# A nanobody against a DUF3562 domain-containing protein

We began with a 119-residue nanobody set against a helix and neighboring loop of a DUF3562 domain-containing protein from Actinoplanes. Every structure and binding outcome here was computed rather than measured.

The target sequence: MRDPPVTGDAGGMSDDGKAAVSAKEAQALDHVARSVRDRYPGVPTEAIAERVRSAHQRYADARVRDFVPLLVERELMAELRASGRPS

The starting nanobody: QVKLQESGGGLVQPGESLTLSCAVSVRGFSDYIMGWYRQAPGKQREMVASILDDGFASYLDSVKGRFTVSRDNTKNTVKLQMNSLKPEDTAIYYCNALRYSGGRAYEYWGQGTQVTVSS

Here is the predicted structure of the unmutated complex.
Amino acid sequence: MRDPPVTGDAGGMSDDGKAAVSAKEAQALDHVARSVRDRYPGVPTEAIAERVRSAHQRYADARVRDFVPLLVERELMAELRASGRPS
Amino acid sequence: QVKLQESGGGLVQPGESLTLSCAVSVRGFSDYIMGWYRQAPGKQREMVASILDDGFASYLDSVKGRFTVSRDNTKNTVKLQMNSLKPEDTAIYYCNALRYSGGRAYEYWGQGTQVTVSS
Repeated sequence: MRDPPVTGDAGGMSDDGKAAVSAKEAQALDHVARSVRDRYPGVPTEAIAERVRSAHQRYADARVRDFVPLLVERELMAELRASGRPS
Repeated sequence: QVKLQESGGGLVQPGESLTLSCAVSVRGFSDYIMGWYRQAPGKQREMVASILDDGFASYLDSVKGRFTVSRDNTKNTVKLQMNSLKPEDTAIYYCNALRYSGGRAYEYWGQGTQVTVSS
């Protein structure tokens, strides 16, 4: 039986637990930004980038990172739909 | 304790379909983010599909249009419908549950179910 990958350890929190965003996570966030721009072409690129950064910061302390880009994407889509902007 | 049990794996021919199911024994299932991962021999585990508490879902590019993830919060189950299966889909498929609470992550894995698509 092969164990799943294990990261992190003891339940204690530290600043080291906020290790730099991995290249994989950064690429996924770039993909989210592109997807949002394609869906909402009337929103300036810089405004989308700022929204991605803001939403992403809410997960700065998350130890499990795999779902962070999906959470960010949902938040951006919800915000832009609420603003009345058609895709 | 939280327990995840996958089922529905098997041996199929290219082009056929399988439905994977994950039964999750946990209180507050609707608060969990659910994911399907797969790992082929010699490769890193990769997320295939994920589904948030409200049904918002995302997919690996190579499976978009072929795979559909769904959840039933009243039965504590997650399903992965896999259509048009290809040999490159051969892997052990794992169910994953994640909840963020109080700045912490509570993550649980199933034992996996083998999917084999003959070449």

Numbering runs sequentially along each chain, without an antibody numbering scheme. The nanobody's CDR2 lay along the target helix at L70, L71, E73 and R74, while CDR3 met the target loop at A62 and V64. Between them, the target's F67 sat among side chains from all three CDRs and the framework, and the nanobody's Y37 hydrogen-bonded to the target's D66.

Each step made substitutions in the nanobody and was compared with the working design, meaning the best one up to that point.

## Step 1: D54Y

We start in CDR2, where D54 rested against the target's R74 and formed a salt bridge with it. The predicted effect of D54Y was strongly negative. The variant could not be placed reliably, probably because neutral tyrosine gave up the charge pairing with arginine.

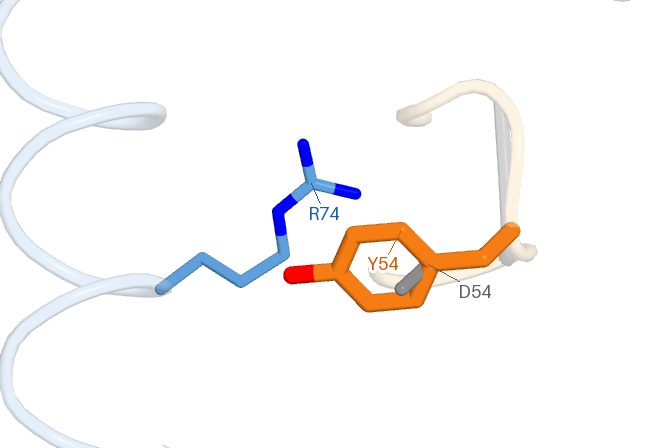
D54Y overlaid on the earlier pose near R74, with the old side chain gray, the new one orange and target residues blue. Here and below, any dashes link polar atoms that lie close in one sampled model; the discussion ignores those that don't recur across predictions.

## Step 2: G35Y and L52W

G35 in CDR1 grazed the target's F67, and L52 in CDR2 lay against its L70, L71 and R74. With aromatic rings at both positions, the nanobody was a far poorer predicted binder. Its placement was uncertain, and either ring might have crowded the helix.

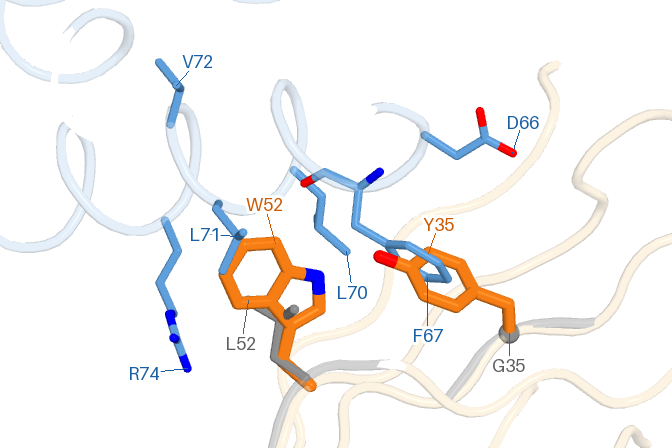
G35Y and L52W on the earlier pose, with target residues including F67, L70, L71 and R74.

## Step 3: D54Y and N96G

Here D54Y, at the salt bridge to the target's R74, came with N96G, at a CDR3 residue that brushed the target's F67. The calculation heavily disfavored the pair and gave no dependable arrangement. D54Y alone had done similar damage, so we learned little about N96G.

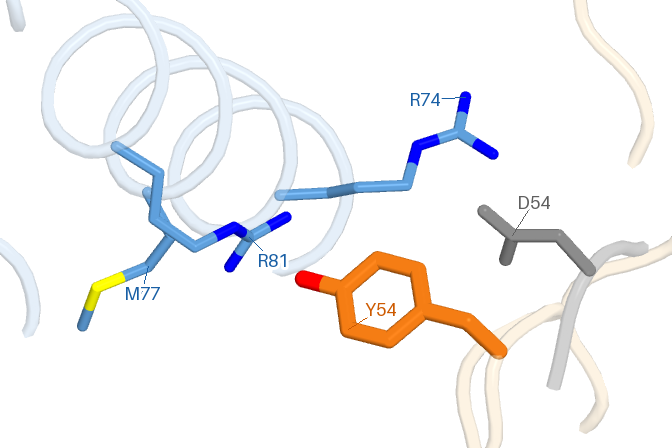
D54Y with the target's R74, M77 and R81.

## Step 4: D53I

The neighboring aspartate, D53, also formed a salt bridge with the target's R74. Isoleucine there was far inferior by the score. No trustworthy complex emerged, but losing the negative charge was a plausible cause.

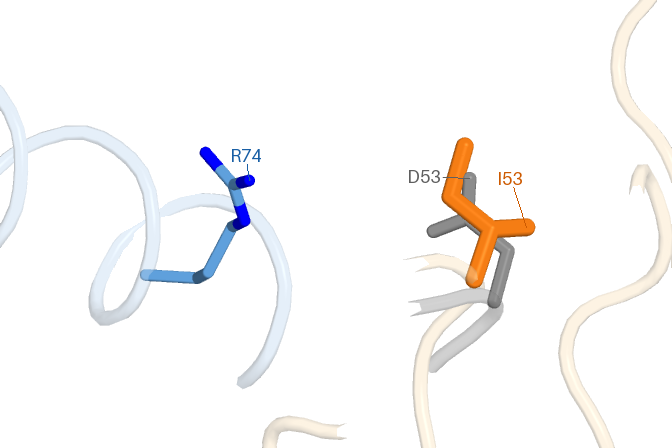
D53I beside the target's R74.

## Step 5: L98G

In CDR3, L98 leaned on the target's V64 and F67, and this substitution removed its side chain. The result was a poorer predicted binder with an unresolved position. Glycine presumably left those two hydrophobic residues less well covered.

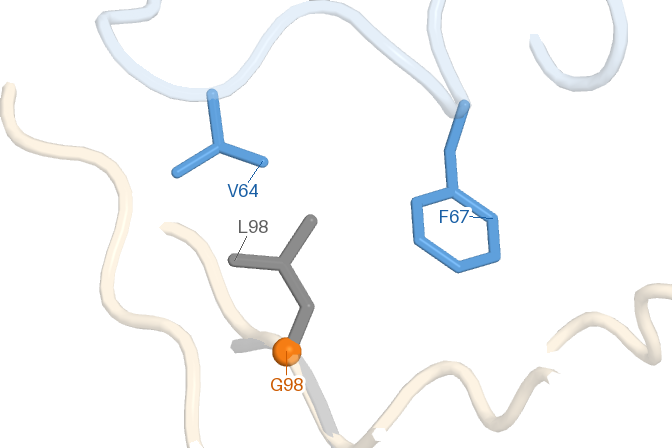
L98G on the earlier pose, with the target's V64 and F67.

## Step 6: D53Y

Back at D53, the partner of the target's R74, tyrosine was tried. The predicted effect was large and negative, and the binding geometry was unclear. An aromatic ring can stack on arginine, but tyrosine fared as isoleucine had, suggesting that the carboxylate itself mattered.

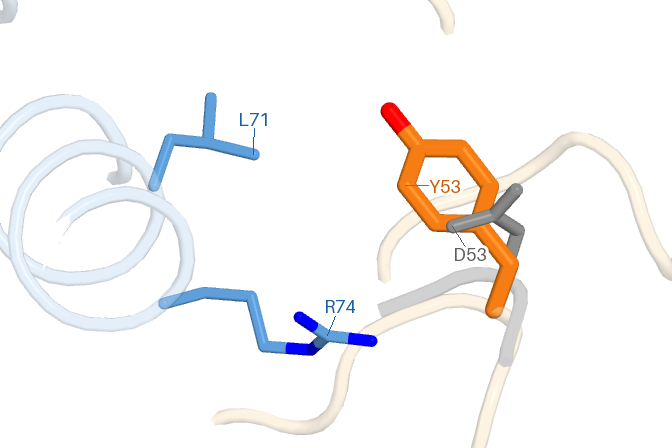
D53Y with the target's L71 and R74.

## Step 7: L52F

This step changed only L52, which touched the target's L70, L71 and R74. Phenylalanine was strongly disfavored by the calculation, and no firm placement was found. Since it is also hydrophobic, the likely problem was a rigid ring fitting the helix less well than a branched chain.

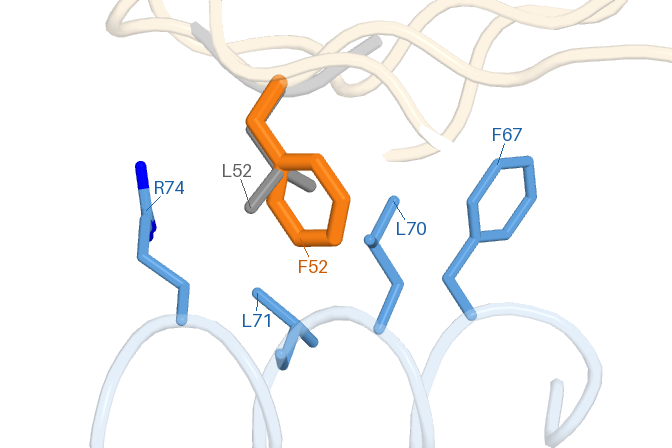
L52F on the earlier pose, among the target's F67, L70, L71 and R74.

## Step 8: G35W

G35W put the largest side chain where glycine had only skimmed the target's F67. It gave a much poorer predicted binder. We had no reliable complex to inspect, though the indole may have taken space that F67 needed.

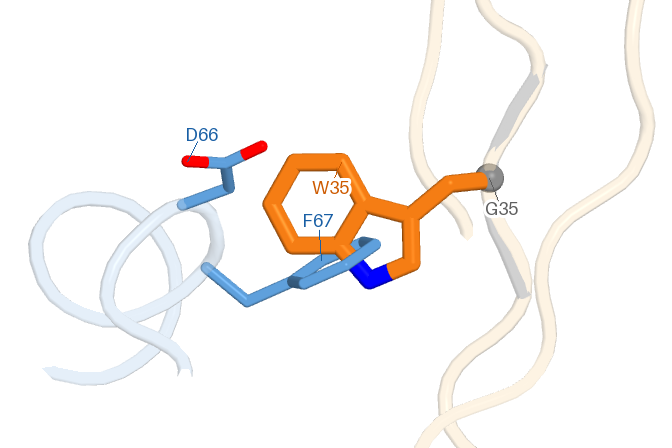
G35W on the earlier pose, near the target's D66 and F67.

## Step 9: F56Y and A105L

F56 in CDR2 covered the target's L70, E73 and R74, while A105 in CDR3 touched its V64. The double substitution was inferior by the score. With the docking uncertain, we could not tell whether the added hydroxyl, the bulkier leucine or both were responsible.

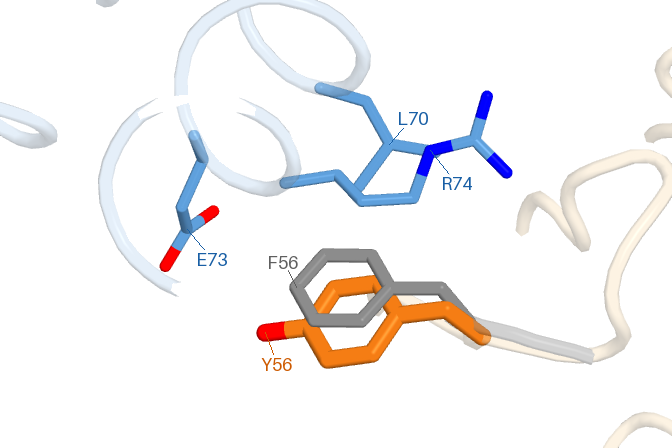
F56Y on the earlier pose, with the target's L70, E73 and R74.

## Step 10: D54Y and L98S

This combination altered D54, paired with the target's R74, and L98, set against its V64 and F67. Together they had a sharply negative predicted effect and left the orientation undefined. D54Y could account for that alone, although a small polar serine also seemed ill suited to hydrophobic neighbors.

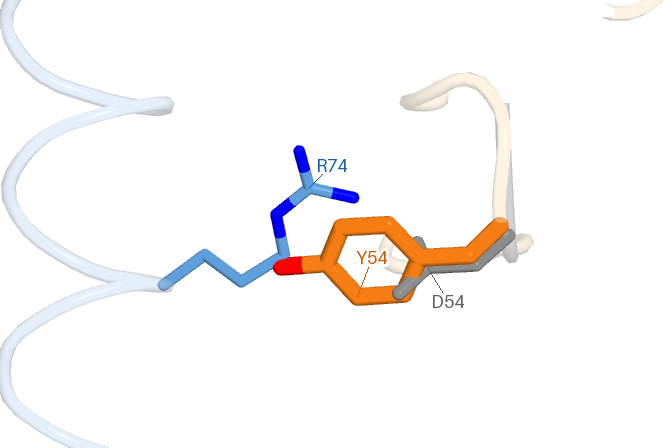
D54Y on the earlier pose, beside the target's R74.

## Step 11: Y100H

Y100 in CDR3 contacted the target's A62 and L71 and hydrogen-bonded to the backbone of its V64. By the score, histidine was greatly inferior. The new contacts could not be established, but the shorter, more polar side chain may have been unable to reach both loop and helix.

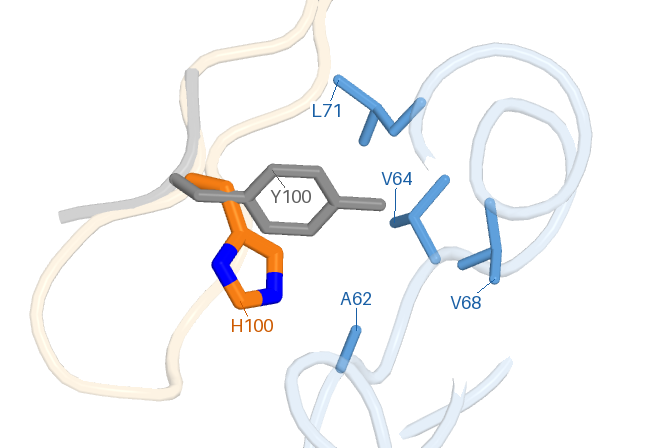
Y100H on the earlier pose, with the target's A62, V64, V68 and L71.

## Step 12: N96S and G103F

Both positions lie in CDR3, where N96 had slight contact with the target's F67 and G103 had no consistent partner. The calculation disfavored this variant. It yielded no credible arrangement, so contacts offered no explanation, and neither substitution could be singled out.

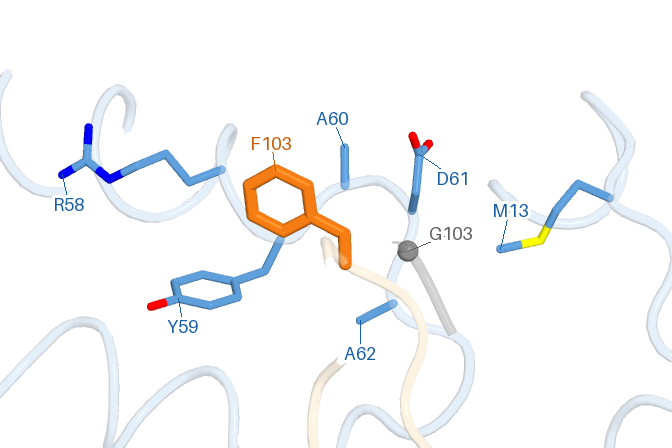
G103F on the earlier pose, near the target's M13 and the stretch from R58 to A62.

## Step 13: G35I

At G35, on the fringe of the target's F67, isoleucine offered a non-aromatic side chain. The predicted effect was negative, though milder than with tryptophan, and placement was again doubtful. Every replacement here had added bulk and appeared in a poorer design, which suggested limited room.

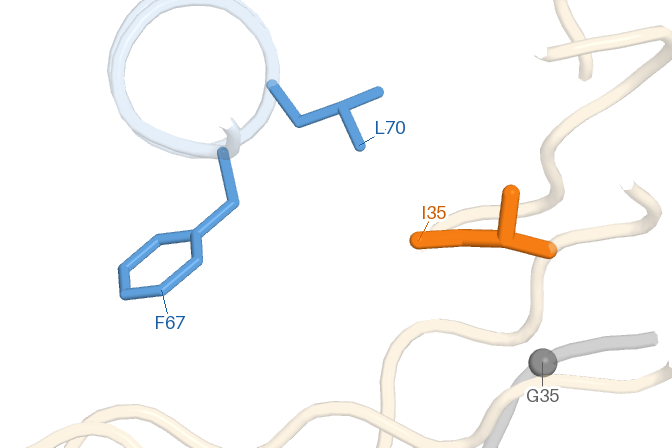
G35I with the target's F67 and L70.

## Step 14: S58T

S58 in CDR2 sat against the target's L70, and threonine added just a methyl group. This variant was a far poorer predicted binder. Without a well-defined complex, the size of the drop went unexplained, though branching may have been awkward at this spot.

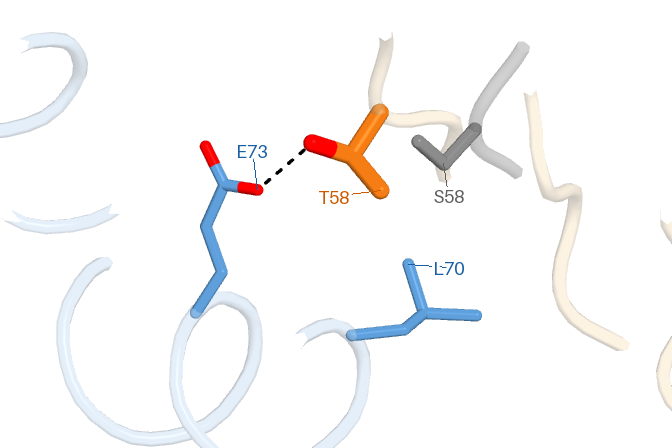
S58T near the target's L70 and E73.

## Step 15: G103P

G103, which made no lasting contact with the target, became proline. The calculation favored it, and it became the working design. The nanobody shifted on the target, and P103 lightly brushed the target's D61, A62 and R63. Such faint contacts hardly explained the gain. Proline restricts the backbone in a way glycine and phenylalanine do not, so it may have steadied CDR3 in a suitable shape.

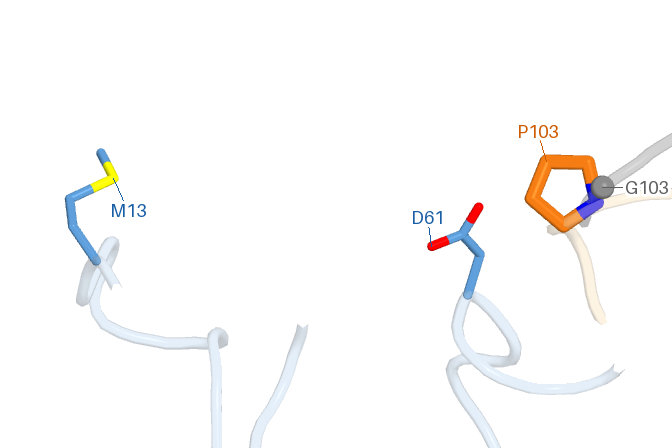
G103P with the target's M13 and D61.

## Step 16: F56L

In the shifted arrangement, F56 lay against the target's L70, E73, R74 and M77. F56L produced a better predicted binder and was carried forward alongside G103P. Leucine kept the same partners, and the nanobody's Y37 gained contact with the target's F67. A smaller, more flexible hydrophobic side chain perhaps settled onto the helix more easily than a ring.

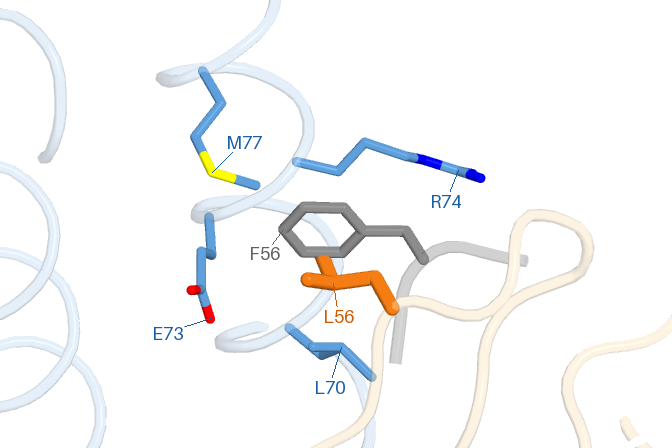
L56 from F56L, with the target's L70, E73, R74 and M77.

## Step 17: L52S

L52 still spanned the target's L70, L71 and R74 when serine was put in its place. The predicted effect was negative, so leucine stayed. S52 reached only L70, and the nanobody's S58 lost its contact with that residue, although N96 now rested on the target's F67. Serine was apparently too small to cover the helix, just as the rings tried earlier may have been too bulky.

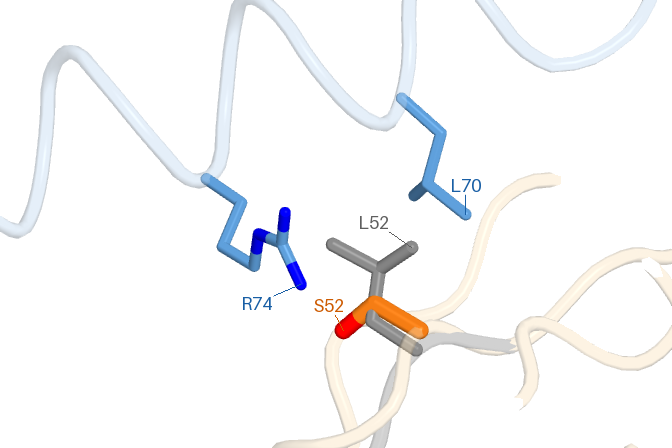
L52S near the target's L70 and R74, with the old binder overlaid on the new pose.

## Step 18: S50L and L98V

S50 in CDR2 touched the target's F67, and L98 touched its V64 and F67. The pair was superior by the score and joined the working design. L50 reached the target's D66 as well as F67, while V98 kept leucine's partners, offering a hydrophobic side chain that glycine and serine had lacked. Elsewhere, the nanobody's I33, Y37 and M47 lost contact with the target's L71, F67 and D66, respectively. Growing one side chain while trimming the other may have improved the fit around F67, but neither was tested alone.

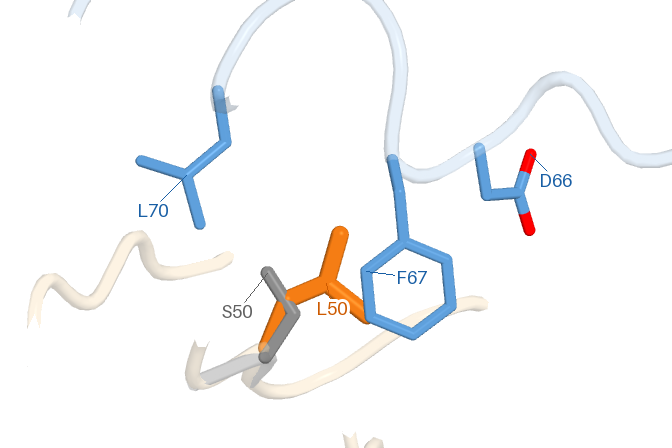
S50L with the target's D66, F67 and L70, the old binder overlaid on the new pose.

## What this target wants from a binder

The best design carried S50L, F56L, L98V and G103P. It was a far better predicted binder than the start, with moderate confidence in its modelled interface.

Its sequence: QVKLQESGGGLVQPGESLTLSCAVSVRGFSDYIMGWYRQAPGKQREMVALILDDGLASYLDSVKGRFTVSRDNTKNTVKLQMNSLKPEDTAIYYCNAVRYSGPRAYEYWGQGTQVTVSS

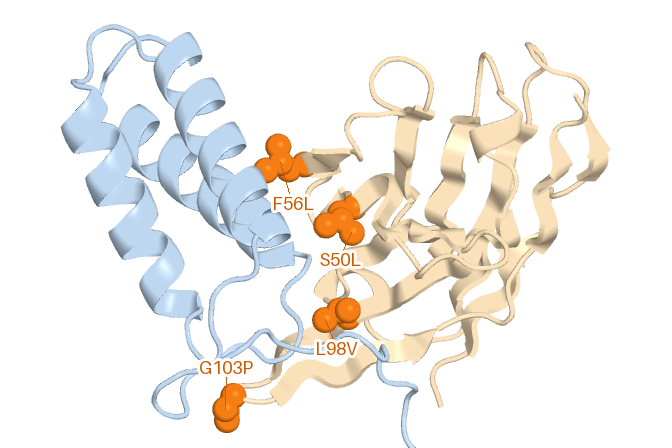
The whole final complex, target pale blue and nanobody pale orange, with side chains that differ from the start as orange spheres.

The predictions favor hydrophobic side chains of moderate size against this target. In the nanobody, I33, L50 and V98 surrounded the target's F67, while L52 and L56 followed its helix across L70, L71, R74 and M77. They also favor aspartates at both 53 and 54 to pair with the target's R74, and tyrosine at 100 to link the target's V64 backbone with its L71. Proline was preferred to glycine at 103, and the hydrogen bond from the nanobody's Y37 to the target's D66 was present at both start and finish.

The calculations argue against bulk at the nanobody's position 35, a ring or serine at 52, threonine at 58, histidine at 100, glycine at 98 and the loss of either aspartate. Overall, they favor a close aliphatic fit around the target's F67 and along its helix, with negative charge facing its R74.